# Reading nanobody mutations at the surface of an alanine acetyltransferase

The starting design was a nanobody (VHH) modelled against alanine acetyltransferase from Pseudoalteromonas. All structures and outcomes here came from computer prediction, and none was measured in an experiment.

Target sequence: MEFATERLVIRPIRHRDSNQLLHLLNLPQVKAYNDYGDSLTDIDLKCMIQMDIERFYERVGGRFCLVCKQSNLIIGCIGFYREDGDIDGIYLGYELAPEHWGNGIMYEALNHLLKQKKQLPFSGTTVLARVSPENQRSLRLLVRLGFGYVSEGLYRLVL

Starting nanobody: EVQLVESGGRLVRTGGSLRLSCAASGFSISTYFMGWFRQAPGKEREVVAAISPGLGTTWHADFVKGRFTISRDNAKNTVYLQMNSLKPEDTAVYYCAALLIEGFGEDFEKKEYWGQGTQVTVSS

Computed backbone of the complex, before any changes:
């Protein structure tokens, strides 16, 4: 399961990606938008990646790496996860390396990926995103992708 | 209330065997990444073995591979570490831990629980 856009290869995460993902998620600018607390560890990444792989097999989500075609490096990720007790909605999250912000990269990735509906690793048609009102870059991205406001901090897209 | 209670640590001779148990309460171990860690005096805590939620995929550190085996009993909500061919360098406090990581970005949540540890001492 691999997708290509103009600038990106989008593929499921695997254990060999652990070091690049650990570096990305621990970047100060990325941590500033996340509530990770202390820096993530190698054990945290092993757990995250294994859970993503198992979510993929169970069709309740998973994580995709964004690989830059020019550098062949992982520059971001897009994740889906289903909360316990939710039978329709799936939550969307994403991260991008700060040097790639402001260039339409995440829009390019999400716009392409969400149009691949039948190839996505989950059932149902509702995609949810939690984002604080202060995160205007993320809010503008969600609106551009067609997400609608549900309540404070919650947006929804029906596929 | 979430609790992890390790048991089974004791003094054993080199070459001996020991089984550690970790009884969990307040959550189902089948939904958490469960692991055994150890810390010897003056050393950093290190992961020994882990078992994933759901499928129960196991991982063992290279320094214990072939000697130690992690397992679980979901009905008893208990995780085990079978330790064989024990060496003096296996002397440490052994900790059970549960880890669940969900969400992304602002929706990120990490749940992490630790037991109080059980002492394993391997004599020459």
């Amino acid at each position: 399961m691999e997708f290509a856009t103009e600038r990106l290869v989008i593929r499921p995460i695997r254990h060999r990606d652990s070091n690049q993902l650990l570096h990305l998620l621990n970047l100060p600018q990325v941590k500033a938008y996340n509530d990770y607390g202390d820096s993530l560890t190698d054990i945290d990444l092993k757990c995250m990646i294994q859970m993503d792989i198992e979510r993929f097999y169970e069709r309740v989500g998973g994580r995709f790496c964004l690989v830059c075609k020019q550098s062949n490096l992982i520059i971001g990720c897009i994740g889906f996860y289903r909360e316990d007790g939710d039978i329709d909605g799936i939550y969307l999250g994403y991260e991008l390396a700060p040097e790639h912000w402001g260039n339409g990269i995440m829009y390019e990735a999400l716009n392409h990926l969400l149009k691949q509906k039948k190839q996505l690793p989950f059932s149902g048609t509702t995609v949810l995103a939690r984002v604080s009102p202060e995160n205007q870059r993320s809010l503008r991205l969600l609106v551009r992708l067609g997400f609608g406001y549900v309540s404070e901090g919650l947006y929804r897209l029906v596929l | 209330e979430v609790q992890l209670v390790e048991s089974g640590g004791r003094l054993v001779r080199t070459g001996g065997s020991l089984r550690l148990s970790c009884a969990a309460s307040g959550f189902s171990i089948s939904t958490y990444f469960m692991g055994w860690f150890r810390q010897a005096p003056g050393k950093e805590r290190e992961v020994v073995a882990a078992i994933s939620p759901g499928l129960g995929t196991t991982w063992h550190a290279d320094f214990v591979k072939g000697r130690f085996t992690i397992s679980r009993d979901n009905a008893k909500n208990t995780v085990y570490l079978q330790m064989n061919s024990l060496k003096p360098e296996d002397t440490a406090v052994y900790y059970c831990a549960a880890l669940l990581i969900e969400g992304f970005g602002e929706d990120f949540e990490k749940k992490e629980y630790w037991g109080q540890g059980t002492q394993v001492t391997v004599s020459s």

Residues are numbered sequentially along each chain, not by an antibody scheme. The nanobody lay against a helical stretch of the target, with framework F37 and V47 on target I43, CDR1's F33 on C47 and Q50, and CDR2's S52 and L55 at E54. CDR3 began on the same stretch, then reached across the target's strands, where binder D107 formed a salt bridge with R130, and on to its loops, where binder E106 hydrogen-bonded to S132 and N135.

## G to D at position 105

This CDR3 mutation was predicted to impair binding. The backbone of G105 had hydrogen-bonded to target E95, whereas the mutant could not be placed reliably. An aspartate here may be repelled by the glutamate or restrict a bend that glycine allows. The starting design remained the current lead.

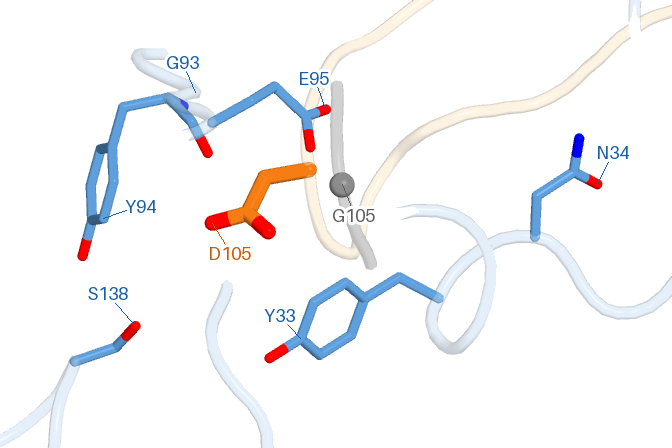
G to D at position 105, with the old residue in gray, the new one in orange and target residues, including Y33, N34 and E95, in blue. Each close-up shows one of several predicted models, with close polar atoms joined by dashes; the description keeps to bonds found in a majority of the models.

## S to R at position 52

With arginine at this CDR2 position, the nanobody was less likely to bind, by the model. S52 had rested against target Q50 and hydrogen-bonded to E54. Arginine might seem a natural partner for that glutamate, but no dependable arrangement emerged, perhaps because the long side chain lacked room.

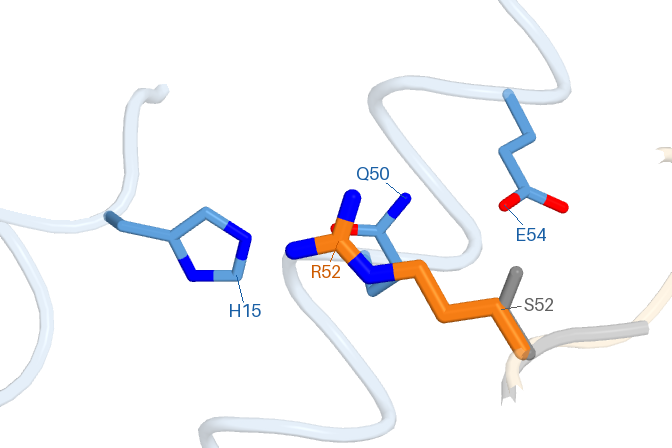
S to R at position 52, laid onto the earlier design's pose, with target H15, Q50 and E54.

## F to Q at position 104

Predicted binding was essentially unchanged. In CDR3, F104 had lain against target R63, G79, F80, Y81 and G93. Glutamine contacted R63, G93, Y94 and E95, hydrogen-bonding to R63 and the C77 backbone. Binder E102 also gained a salt bridge to R55, and the G103 backbone a hydrogen bond to R63. These polar contacts may have offset the lost packing, and the mutation was not kept.

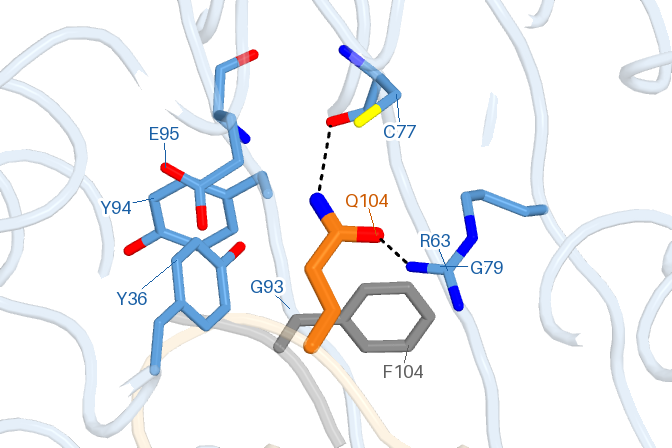
F to Q at position 104, with target R63, C77, G93 and E95.

## S to R at position 52 and L to W at position 100

The pair was expected to reduce affinity sharply. S52 had contacted target Q50 and E54, and L100 in CDR3 had touched M51, but the model found no convincing placement for the double mutant. Arginine had already been unfavorable alone, and a second bulky residue along the same helix may have added crowding.

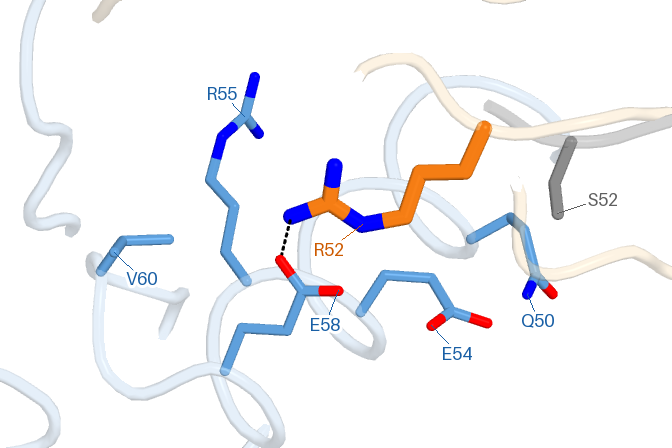
S to R at position 52 in the double mutant, with target Q50, E54, R55 and E58.

## F to D at position 104

The modelled interaction became much weaker. Where phenylalanine had covered the target's strands, aspartate left the complex too uncertain to read. Since neutral glutamine had been tolerated, the likelier problem was the negative charge, in a region that includes target E95.

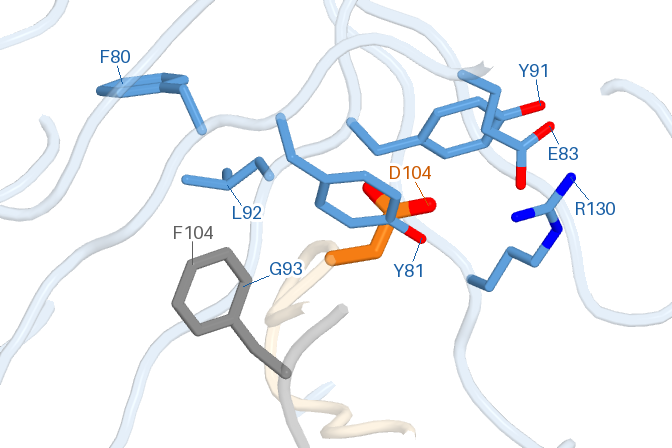
F to D at position 104, laid onto the earlier design's pose, with target Y81, E83, G93 and R130.

## F to A at position 104

Alanine was predicted to improve binding greatly, and this mutant became the current lead. Of the ring's former partners it kept only target G93, and binder D107 lost its hydrogen bond to Y81. However, the binder's backbone gained hydrogen bonds from G103 to target R63 and from G54 and L55 to target E54. A small, uncharged side chain probably let both CDR3 and CDR2 settle more favorably. A residue with many contacts can still be in the way.

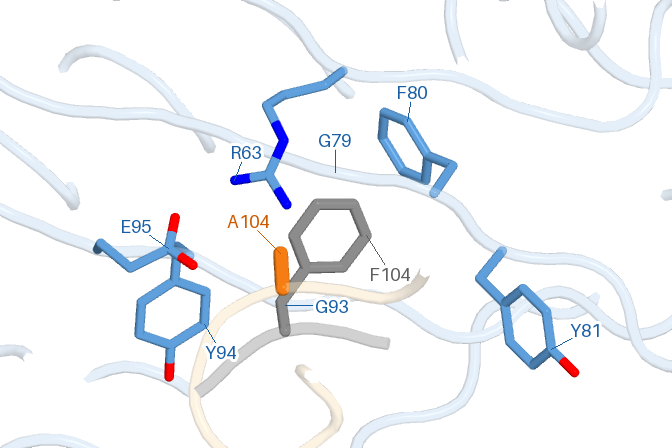
F to A at position 104, with target R63, G79, Y81 and G93.

## I to H at position 101

By the model, this CDR3 mutant was far less likely to bind than the current lead. I101 had packed against target D44, C47 and M48, with a backbone hydrogen bond to R55. Histidine preserved all of this and added hydrogen bonds to D44, while the binder's E106 backbone gained one to N34. Yet binder G54 and L55 lost their bonds to target E54. That loss, or a polar ring beside the nonpolar C47 and M48, may have outweighed the gains.

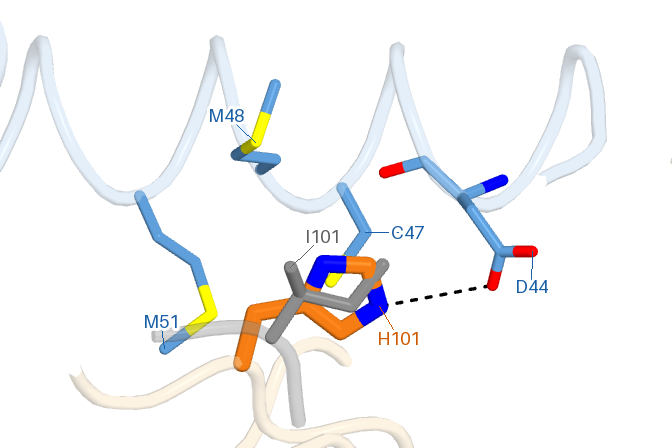
I to H at position 101, with target D44, C47, M48 and M51.

## F to N at position 108

A large drop in affinity was expected for this mutation. F108, late in CDR3, had nestled against target Y36, L40 and M48. Asparagine lay along N34, D35 and Y36, hydrogen-bonding to the backbone of the latter two, but no longer reached L40 or M48. The new bonds were apparently a poor exchange for covering a hydrophobic patch.

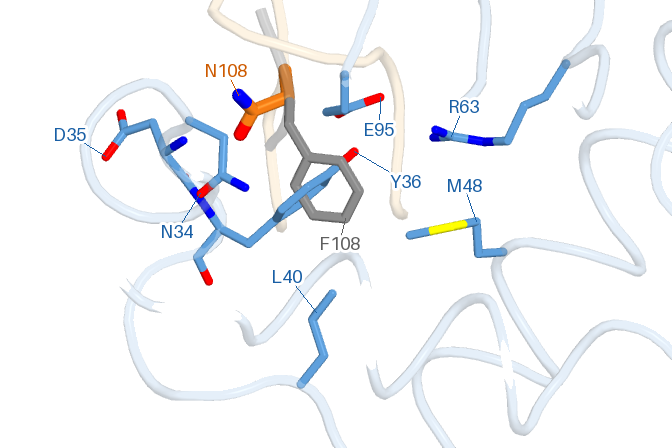
F to N at position 108, with target D35, Y36, L40 and M48.

## F to W at position 108

Tryptophan weakened the modelled interaction. It retained target Y36 and M48, exchanged L40 for L25 and N34, and hydrogen-bonded to E95. Elsewhere, binder T57 and A104 gained contacts, but V47 left target I43, the backbone bonds from G54 to E54 and I101 to R55 disappeared, and binder D107 approached the similarly charged E83. The larger ring seemed to suit the patch better than asparagine while unsettling the rest of the interface.

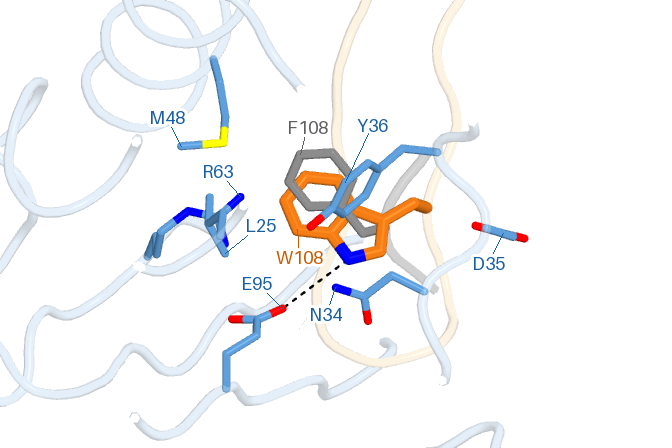
F to W at position 108, with target L25, Y36, M48 and E95.

## I to A at position 101

This mutation was predicted to impair binding severely, and it yielded no trustworthy complex. Isoleucine had covered target D44, C47 and M48, and a methyl group was presumably too short to do so. The trimming that suited position 104 did not transfer to this site.

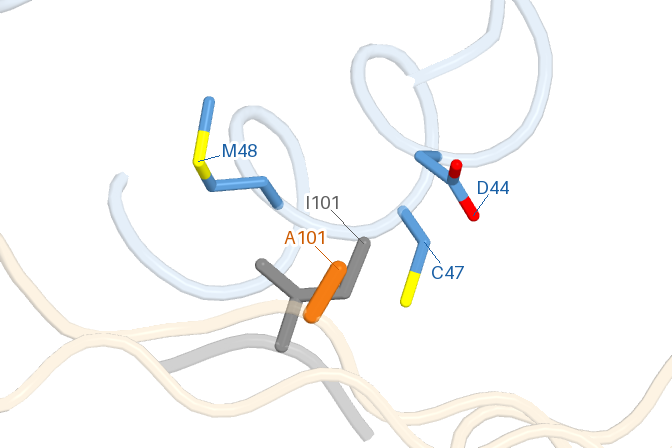
I to A at position 101, with target D44, C47 and M48.

## I to Y at position 101

Tyrosine was expected to enhance affinity, and it joined A104 in the current lead. It kept isoleucine's contacts, extended to target M51 and hydrogen-bonded to D44. Binder F33 also reached M51 and the G103 backbone bonded to Y81, although L99 left C47. Histidine had bonded to D44 too, so that bond alone was an unlikely explanation. Tyrosine's advantage may have been a broad, largely nonpolar ring combined with a polar tip.

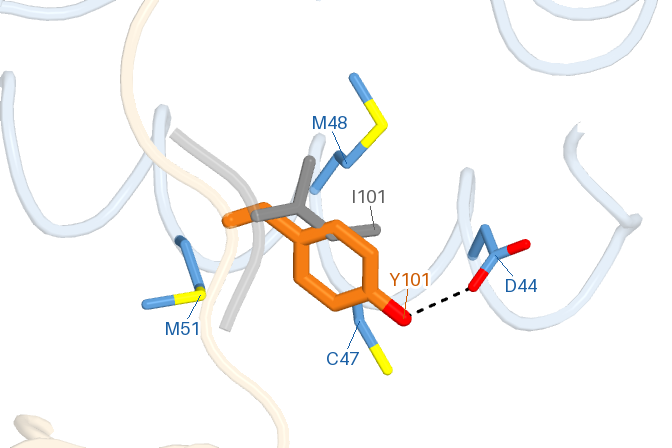
I to Y at position 101, with target D44, C47, M48 and M51.

## Y to L at position 101

The modelled interaction got weaker with leucine. It still touched target D44 and M48 and kept the backbone bond to R55, but gave up C47, M51 and the hydrogen bond to D44. Binder L99 regained C47, while T57 lost Q50 and G103 its bond to Y81. Hydrophobicity alone seemed unable to replace tyrosine's reach and hydroxyl group.

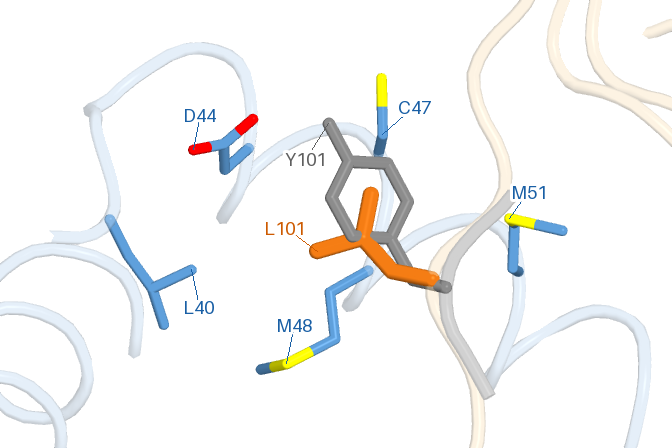
Y to L at position 101, with target D44, C47, M48 and M51.

## L to W at position 100

The model rated this mutant less likely to bind. Tryptophan, like leucine, packed only against target M51. Binder E102 gained contact with Y81, but the L55 backbone lost its bond to E54. The extra bulk found no new partner and may have disturbed the seating of CDR2.

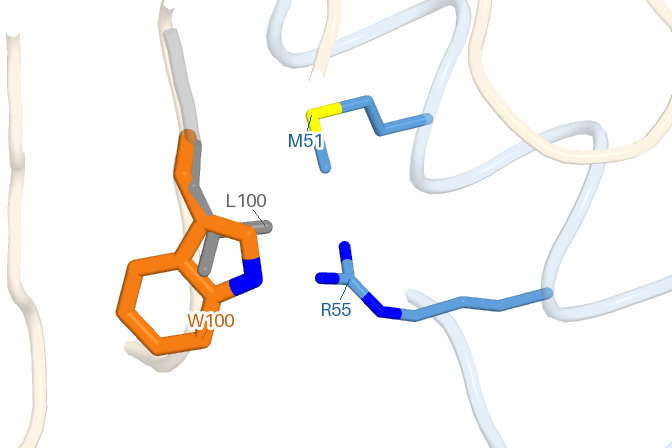
L to W at position 100, with target M51 and R55.

## G to L at position 103

Leucine here was expected to reduce affinity substantially. The backbone of G103 had hydrogen-bonded to target R63 and Y81, and leucine replaced those bonds with packing against R63, G79 and G93. Binder A104 lost G93, G105 traded its bond to E95 for one to the L92 backbone, and G54 lost target E54, though T57 and E102 gained contacts. Glycine probably let this turn lie close to the strands in a way that a bulky residue could not.

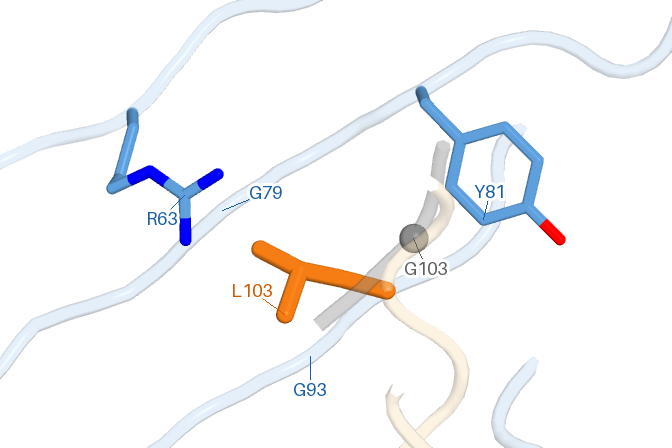
G to L at position 103, with target R63, G79, Y81 and G93.

## L to W at position 100 and E to R at position 102

Together these mutations were predicted to improve binding, and both were kept. E102 had only grazed target R55 and Y81. Arginine lay against Y81 and formed a salt bridge with E83, despite being near the positive R130, while W100 touched Y81 as well as M51. Binder D107 shifted its packing from R130 to Y91 and F108 gained D35, whereas Y101 lost M51 and G103 its bond to Y81.

Because tryptophan alone had been unfavorable in the same lead, arginine made the difference in this pairing, plausibly through its salt bridge. It was never tested without W100, so the two may depend on each other.

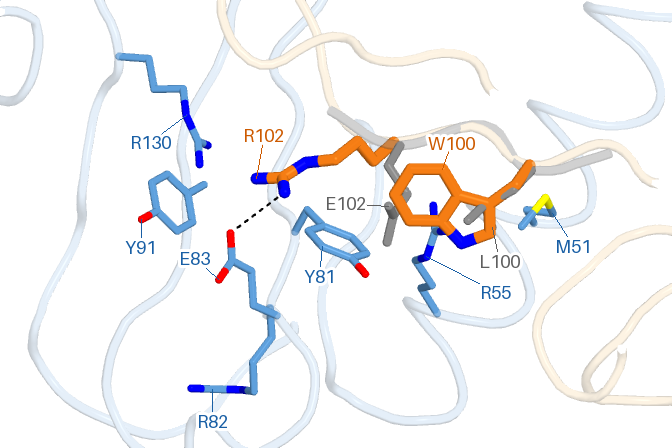
L to W at position 100 and E to R at position 102, with target M51, Y81, E83 and R130.

## The resulting design and what the target favored

The best design overall carried W100, Y101, R102 and A104. Its interface was modelled with confidence, and its predicted binding was far stronger than that of the start.

Final nanobody: EVQLVESGGRLVRTGGSLRLSCAASGFSISTYFMGWFRQAPGKEREVVAAISPGLGTTWHADFVKGRFTISRDNAKNTVYLQMNSLKPEDTAVYYCAALWYRGAGEDFEKKEYWGQGTQVTVSS

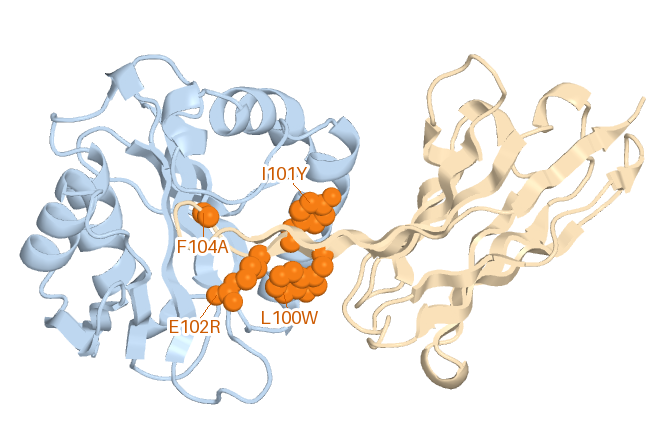
The whole final complex, with the target in pale blue, the binder in pale orange and side chains that differ from the start as orange spheres.

The predictions favored an interface carried mainly by CDR3: tyrosine at 101 against target D44, C47 and M48, phenylalanine at 108 against Y36 and M48, and a compact glycine, alanine, glycine turn at 103 to 105 on the strands. Arginine at 102, facing E83, was favored in company with tryptophan at 100. In CDR2, serine was preferred to arginine at 52, where it and the nearby backbone bonded to target E54. Binder E106, D107 and K110 made polar contacts with S132, R130 and D44, respectively, but were never varied.

The predictions disfavored aspartate at 104 or 105, added bulk at 52 or 103, tryptophan at 100 without R102, alanine, histidine or leucine at 101, and asparagine or tryptophan at 108. Overall, they favored well-fitted aromatic rings around target M48, and small, uncharged residues where the binder's backbone met the target's strands.